# Shaping a minibinder against glyoxalase

The target is a glyoxalase, or possibly one domain of it: MSTTPPATPAQYPPHPLAQKDHTGKHPSATSHLRLARPSRDLVAAERFYVEGLGLKVLFRKKHNHHRHNHNDNNEDEENELLMLGFPGAAWHLELVNVNTDNEIKPTPTEEDLLVLYVDGEIDPVVIKRLVEADGTRVTARNPYWEQWGVTVADPDGYRVVLSQRGWVNQFLKTCSIS

The starting design is a 68-residue minibinder: MADPGLKKYFEKMEKLVEKAKGASPEDKKKLKSEILKVDLEVLVEFQKTMSYEEHEYANQLLNELMHA

The predicted pose of the binder on its target:
């Protein structure tokens, strides 16, 4: 049984804005979002995002122990990586631990936010789990986030906001003549 | 801080932080569970009426014990 039937372009009707007179593909409302960040400790990050936030591990790459450090390997084989998300969602978080001479370390600012709009009161057990999973309650720089939600720093210092508001993307509203 | 109910919660958190000074590892674990419960009650009841500075203070007290 083959597991590799290709999807054809016609199986995904184009977004109306993508129906311009160009033949190439454009980012669209249906584009999948990947947010990629460095991490110092993928084990700690996994606890925070899985046990704390409830994401699932979608993919994991670890070092291949059949290779030795002093072998002439390319940079990609020294990286460890973790992809996290809700199965079926149009987004995921990718965390990379870069273990080379050119190590990339997390340098988050207070405004580097991952915001999830939950559209309703946050169950306090989620906050409890985040803190127990090595999350740090922080006070967001913009008071708006404190009024409508809770901000927790992950083990690398990146901030997650759970907002009690709902959100939908909309075009600019037009004035009513009534 | 204006709300008397919030003041009582902050006083409870302050006492837990003080008890944690010099506490055994086992007692600190219990105190961490207790202060987290108090913090969550503050969030549920006062989140929308707390000032920014009151949010900072609550987070400071929680984190002081959680990292003790």
């Amino acid at each position: 049984m083959s597991t590799t039937p290709p999807a054809t372009p016609a199986q995904y009707p184009p977004h109306p804005l993508a129906q311009k007179d160009h033949t190439g593909k454009h980012p669209s409302a249906t584009s999948h979002l990947r947010l990629a960040r460095p991490s110092r400790d993928l084990v700690a990050a996994e606890r925070f995002y899985v046990e704390g936030l409830g994401l699932k591990v979608l993919f994991r790459k670890k070092h291949n122990h059949h290779r030795h450090n002093h072998n002439d390997n390319n940079e990609d084989e020294e990286n460890e990586l973790l992809m996290l998300g809700f199965p079926g969602a149009a987004w995921h978080l990718e965390l990379v631990n870069v273990n080379t001479d050119n190590e990339i370390k997390p340098t988050p600012t207070e405004e580097d936010l991952l915001v999830l709009y939950v559209d309703g009161e946050i169950d306090p057990v989620v906050i409890k789990r985040l803190v127990e999973a090595d999350g740090t309650r922080v006070t967001a720089r913009n008071p708006y986030w404190e009024q409508w939600g809770v901000t927790v720093a992950d083990p690398d210092g990146y901030r997650v906001v759970l907002s009690q508001r709902g959100w939908v993307n909309q075009f600019l509203k037009t004035c009513s003549i009534s | 801080m204006a709300d008397p109910g919030l003041k009582k919660y902050f006083e409870k958190m302050e006492k837990l932080v003080e008890k944690a000074k010099g506490a055994s590892p086992e007692d600190k674990k219990k105190l961490k569970s207790e202060i987290l419960k108090v913090d969550l009650e503050v969030l549920v009841e006062f989140q929308k009426t707390m000032s920014y500075e009151e949010h900072e203070y609550a987070n400071q007290l929680l984190n002081e014990l959680m990292h003790a």

The site on the target combines a helix, running through Ile127, Lys128, Val131 and Glu132, with a loop from Gly135 to Arg141 and a helical patch at Glu146 and Gln147.

From the binder's second helix, Leu36 and Leu40 rest against the target helix, and Asp39 forms a salt bridge with target Arg137. The third helix follows the target loop, hydrogen-bonding to it through Tyr52, Asn59 and Asn63. Every structure and outcome here is computed from a model of the interface rather than measured.

## Round 1

What happens with Y52R+H55R+M66F, all on the binder's third helix? The predicted effect is strongly negative. Originally, Tyr52 lies against target Thr139 and Pro143, His55 against Glu146, and Met66 against Val131. The variant cannot be placed reliably, so its contacts cannot tell us which substitution is responsible.

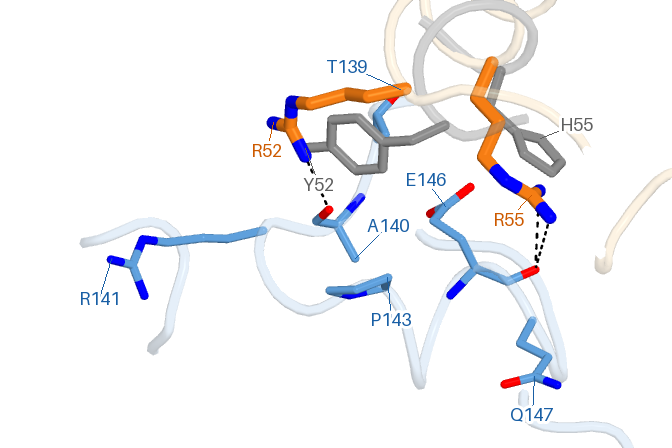
Y52R+H55R near target Thr139, Pro143 and Glu146, with old side chains gray, new ones orange and target residues blue. Only one of the repeated predictions is pictured each time, with dashes for its possible hydrogen bonds; some don't hold up in repeat predictions, and the text doesn't count them.

## Round 2

How does L36V+D39L+N59L fare? The modelled interaction gets much weaker, and no dependable binding position emerges. Binder Asp39 pairs with target Arg137, while Asn59 hydrogen-bonds to Arg137 and Thr139. Leucine can do neither job, a plausible cause, although shortening Leu36 beside the target helix may contribute.

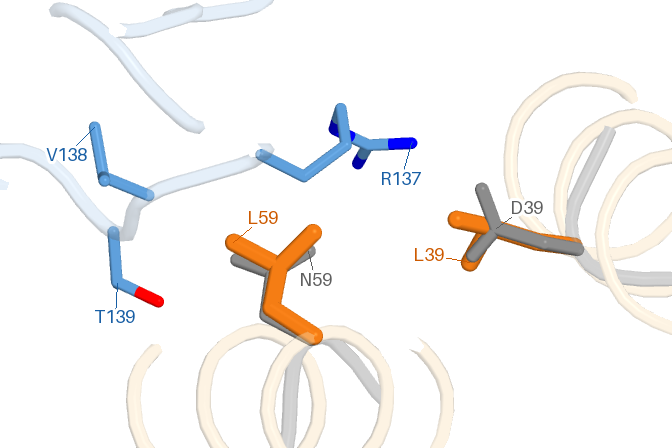
N59L+D39L, overlaid on the earlier pose, beside target Arg137, Val138 and Thr139.

## Round 3

What about Y52R+M66F, with binder His55 left alone? Predicted binding is again far weaker, with the binder's placement uncertain. A loss therefore does not require H55R. We still cannot separate the change facing target Thr139 from the one facing Val131.

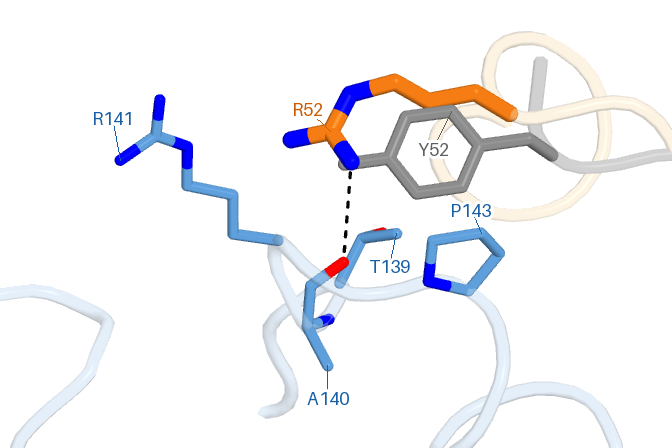
Y52R beside target Thr139, Ala140 and Pro143.

## Round 4

Does L36V+Q47F+N63A help or hurt? It is expected to hurt badly. Binder Gln47, in a loop, hydrogen-bonds to the backbone of target Gly149, and Asn63 to that of Arg137. Phenylalanine and alanine side chains cannot make such bonds, which may be why no convincing complex appears.

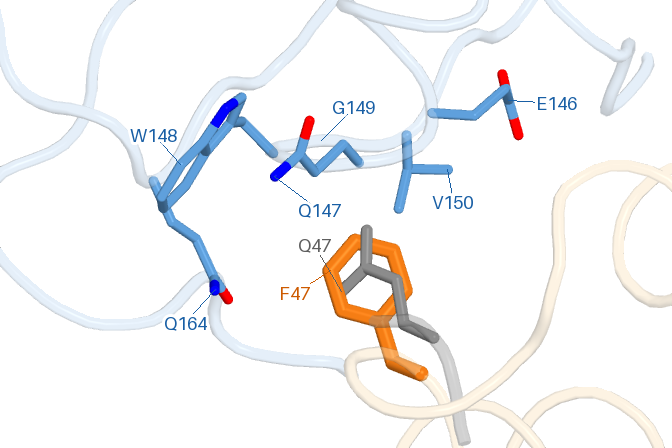
Q47F near target Gln147, Trp148 and Gly149.

## Round 5

Where does Y52Q+N59Y+H67F take us? To a design expected to be a much weaker binder, with no settled position. Binder His67 only grazes target Thr136, so it has little contact to lose. Asn59 is closely engaged with target Arg137 and Thr139, and the far larger tyrosine probably cannot reproduce that hydrogen-bond geometry.

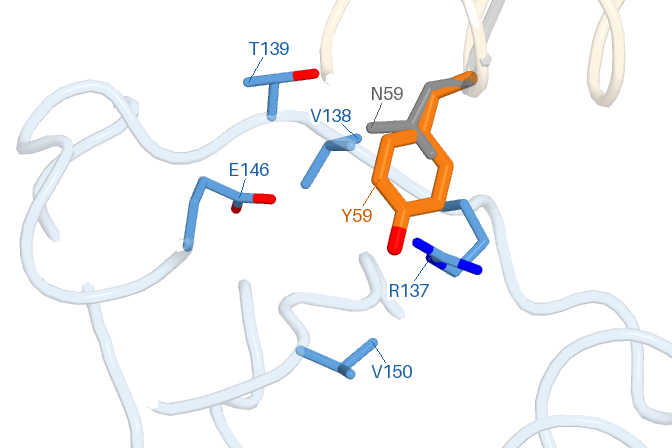
N59Y, superimposed on the earlier pose, near target Arg137, Thr139 and Glu146.

## Round 6

What does N59Y+L62Q+M66L do? Predicted binding becomes far weaker, leaving no trustworthy new contacts to inspect. Besides replacing Asn59 again, it puts a polar group where binder Leu62 leans on target Arg137 and reshapes the side chain facing Val131. Any of these could matter.

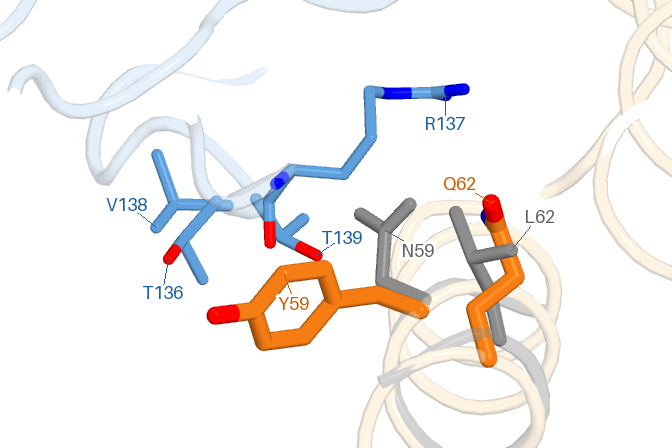
N59Y+L62Q, laid over the earlier pose, along target Thr136 to Thr139.

## Round 7

And D39A+N59P? The predicted effect is sharply negative, and the complex is poorly defined. Alanine removes the charge that pairs with target Arg137. Proline removes Asn59's amide and, lacking a backbone NH, may also distort the binder's third helix.

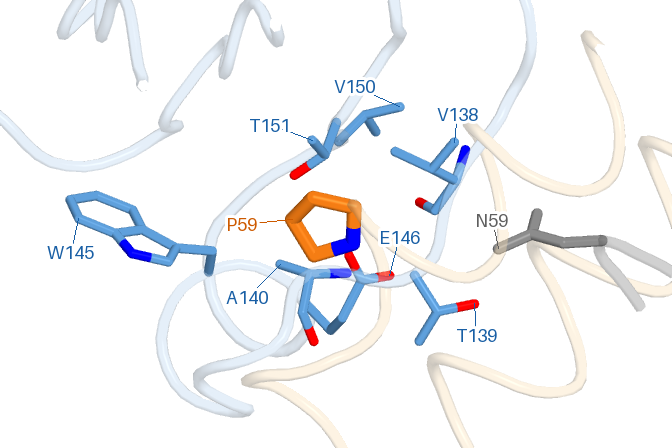
N59P, overlaid on the earlier pose, near target Val138, Thr139 and Glu146.

## Round 8

What should we expect from V17I+H67K? The modelled interaction gets stronger. Where binder His67 merely brushes target Thr136, Lys67 lies against it and forms a hydrogen bond, perhaps because its flexible chain reaches farther. Position 17, on the first helix, has no persistent target contact before or after. Lysine is thus the likelier contributor, though it is not tested alone. Both substitutions enter the running best.

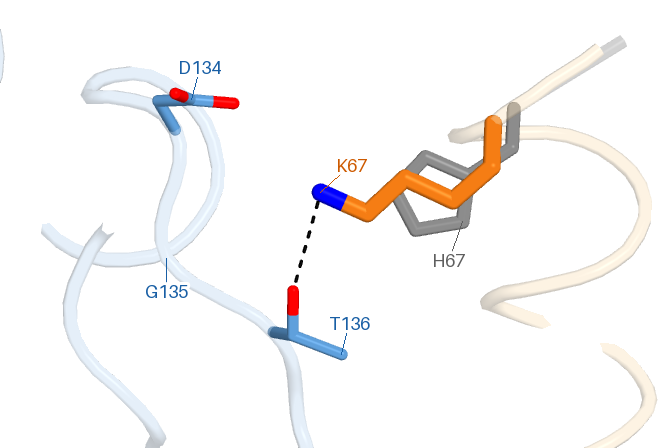
H67K beside target Asp134, Gly135 and Thr136.

## Round 9

How does Y52R+M66F behave on this new background? It is expected to hurt severely. In the running best, Tyr52 touches target Thr139, Pro143 and Glu146 and bonds to the Ala140 backbone, while Met66 hardly reaches Val131. Without a reliable model of the variant, the two substitutions remain entangled.

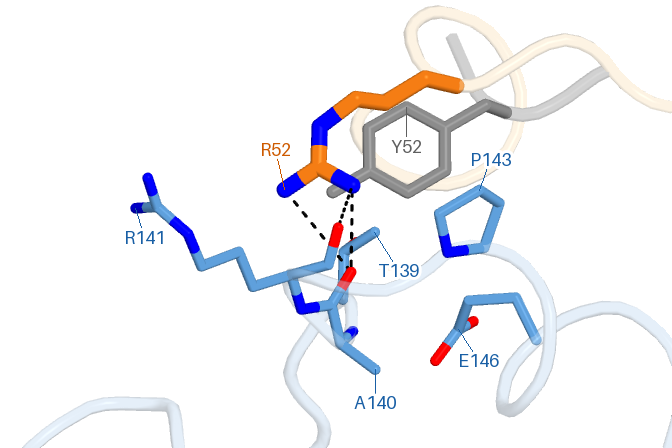
Y52R near target Thr139, Ala140, Pro143 and Glu146.

## Round 10

What comes of K29E+H55R+E56D+L62F? The predicted effect is positive, and all four are carried forward.

Binder Lys29 has no regular partner, whereas Glu29 forms a salt bridge with target Lys128, despite the like charge of Glu132 nearby. His55 simply rests on target Glu146; Arg55 adds a salt bridge to it, contact with Thr139, and hydrogen bonds to the Glu146 and Gly149 backbones. Asp56 hydrogen-bonds to target Thr139, which Glu56 only touches. Phe62 extends leucine's contact with target Arg137 to the hydrophobic Ile127 and Val131.

The binder also shifts: its Lys32 now meets target Lys128 and pairs with Glu132, Leu36 trades Val131 for Pro124, and Leu40 leaves Ile127 and Lys128. Better charge matching and broader packing at position 62 plausibly help, but no single substitution can claim the gain.

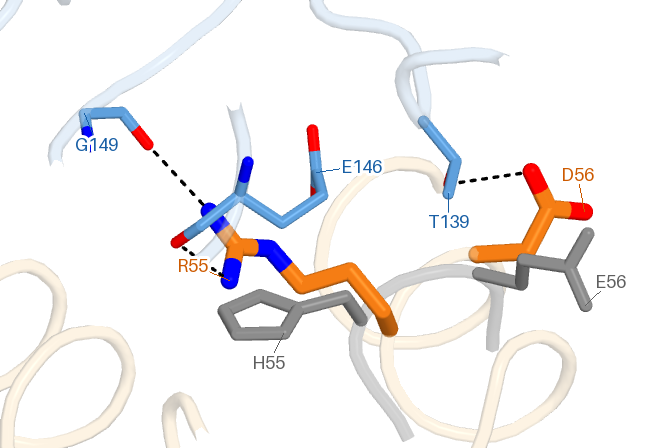
H55R+E56D with target Thr139, Glu146 and Gly149.

## Round 11

Which way does L43S+R55K+N59F+N63L move the design? The modelled interaction weakens greatly, with no clear docking position. Binder Leu43 is peripheral, and lysine preserves Arg55's charge, though not its broad hydrogen-bonding head. The stronger suspects are the hydrophobic replacements for Asn59 and Asn63, which both bond to the target loop.

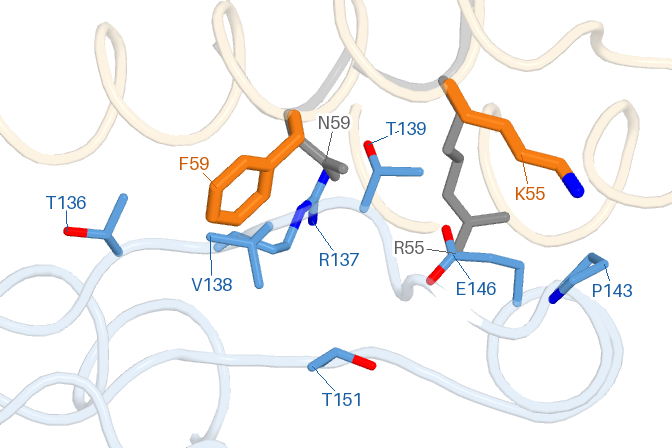
N59F+R55K, set on the earlier pose, near target Arg137, Thr139 and Glu146.

## Round 12

What follows from D39L+Y52A+R55H+F62R? This variant is expected to be a far weaker binder, and its arrangement is unresolved. It replaces the salt-bridge partners of target Arg137 and Glu146 and removes the ring against Thr139. It also puts a positive charge where binder Phe62 meets target Ile127, Val131 and Arg137, probably an awkward setting for one.

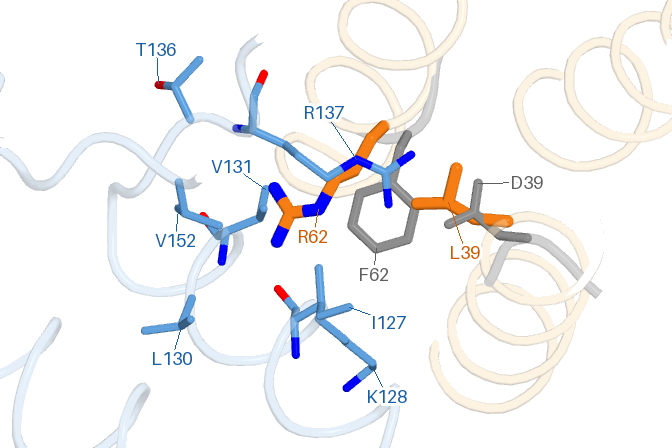
F62R+D39L, superimposed on the earlier pose, by target Ile127, Val131 and Arg137.

## Round 13

How about M1S+I35F+Y52R? Predicted binding is stronger, and this becomes the running best. Binder Arg52 keeps tyrosine's contact with target Thr139 and adds a hydrogen bond to the Ala140 backbone. Positions 1 and 35 make no lasting target contact in either design. Some packing disappears: binder Leu40, Gln47 and Arg55 against target Pro124, Gln147 and Glu146, respectively. The contacts thus explain the gain only partly.

Arginine at 52 is evidently tolerated here. Its earlier losses all include M66F and precede the shift in pose, and either difference could matter.

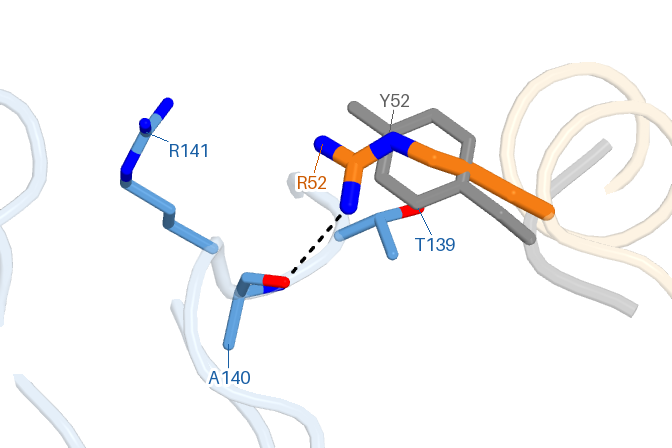
Y52R alongside target Thr139, Ala140 and Arg141.

## Round 14

What is the effect of E29V+K32R+R52N+R55L? It is predicted to be strongly negative, and the binder finds no reliable seat. Valine and leucine cannot maintain the salt bridges from binder Glu29 to target Lys128 and from Arg55 to Glu146. Losing charge pairs at both ends of the site is a reasonable explanation, although the other substitutions may add to it.

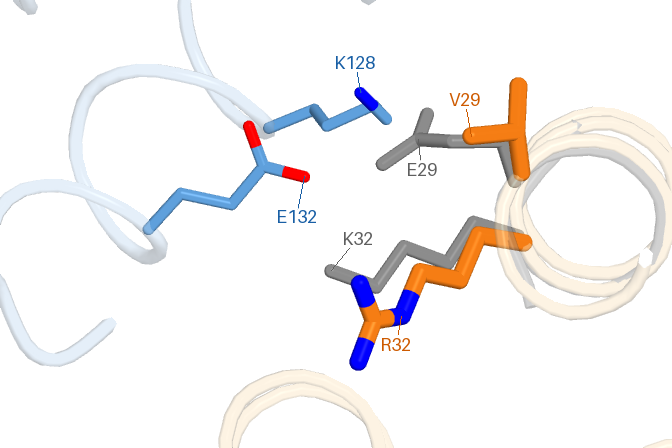
K32R+E29V, overlaid on the earlier pose, facing target Lys128 and Glu132.

## Round 15

How does the interface respond to L36Y+D39N+Q47D+A58Q? The modelled interaction gets far weaker, and its geometry is uncertain. Asparagine resembles binder Asp39 but lacks the charge for target Arg137. Tyrosine may crowd target Lys128, and aspartate may forfeit Gln47's bond to the target Gln147 backbone. Binder Ala58 has scarcely any contact to lose.

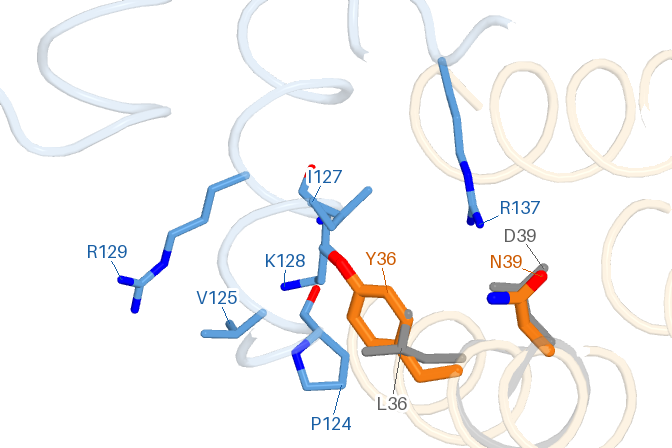
L36Y+D39N near target Pro124, Lys128 and Arg137.

## Round 16

Where does E29Q+L36F+R52A leave us? With much weaker predicted binding and no credible placement. Two binder neighbours of target Lys128 change together: Glu29 loses its charge, and Leu36 becomes a rigid ring. Alanine at 52 is probably too short to keep arginine's contacts with target Thr139 and Ala140.

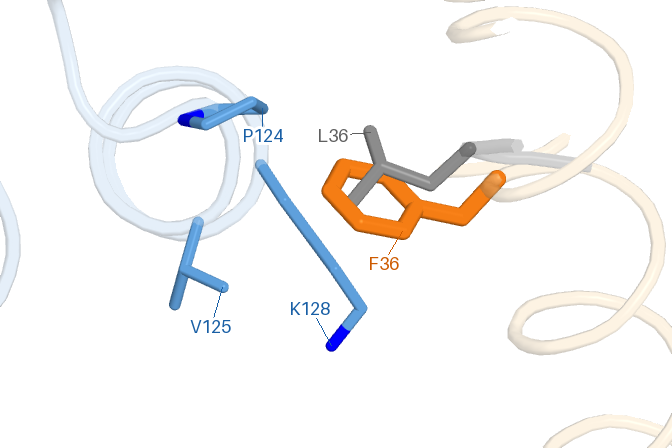
L36F beside target Pro124, Val125 and Lys128.

## Round 17

Does K32N+M66Y strengthen or weaken the interaction? It is expected to hurt, though less than the other setbacks, so the running best stands. Binder Asn32 still touches target Lys128 but loses the salt bridge to Glu132, and Glu29's bridge to Lys128 also goes. Tyr66 meets target Lys128 and Val131, as methionine does. The lost charge pairs seem the likelier cause, despite added packing by binder Gln47 and Arg55.

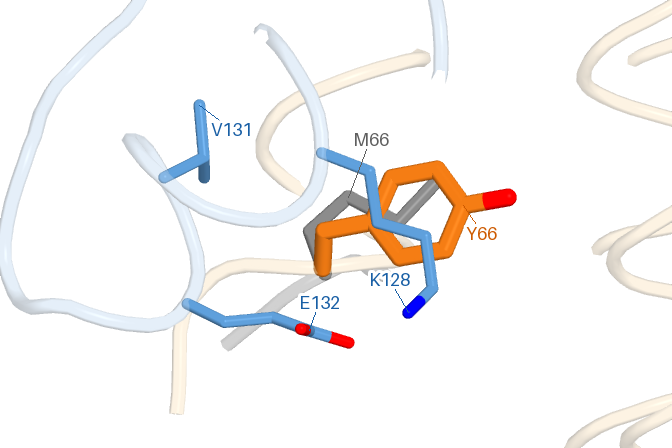
M66Y near target Lys128, Val131 and Glu132.

## What this target wants

The best design comes from round 13 and is expected to be a much stronger binder than the start. It carries M1S+V17I+K29E+I35F+Y52R+H55R+E56D+L62F+H67K.

Its sequence is: SADPGLKKYFEKMEKLIEKAKGASPEDKEKLKSEFLKVDLEVLVEFQKTMSREERDYANQLFNELMKA

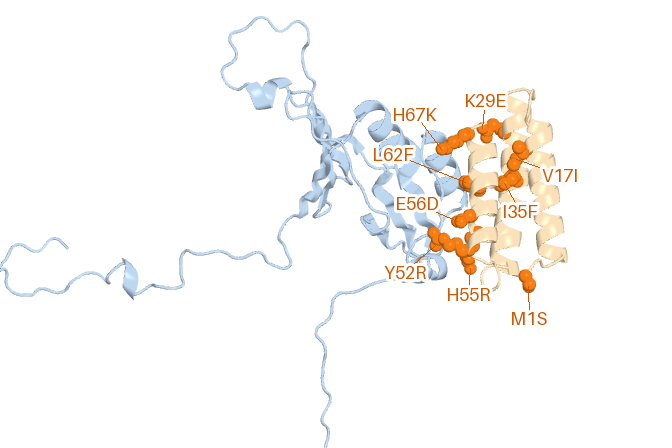
The final complex, with the target pale blue, the binder pale orange and side chains that differ from the start as orange spheres.

Along the target loop, the predictions favor compact polar side chains: binder Asp39 paired with target Arg137, Asn59 bonded to Arg137 and Thr139, Asn63 to the Arg137 backbone, and Asp56 to Thr139. Longer donors suit the loop's ends, with binder Lys67 reaching target Gly135 and Thr136, and Arg52 reaching Ala140.

On either side, they favor complementary charges: binder Glu29, Lys32 and Arg55 opposite target Lys128, Glu132 and Glu146. Hydrophobic packing belongs against the target helix, with binder Phe62 covering Ile127 and Val131, Met66 against Lys128 and Val131, and Leu36 against Lys128.

The predictions disfavor designs that neutralize binder Asp39, replace Asn59 or Asn63 with nonpolar or aromatic residues, or break the flanking salt bridges. Variants that resize Leu36 or replace Gln47 or Met66 also fare poorly. Because every substitution comes with others, these warnings apply to combinations, but the overall preference is to keep the polar bonds to the loop and match the charges around it.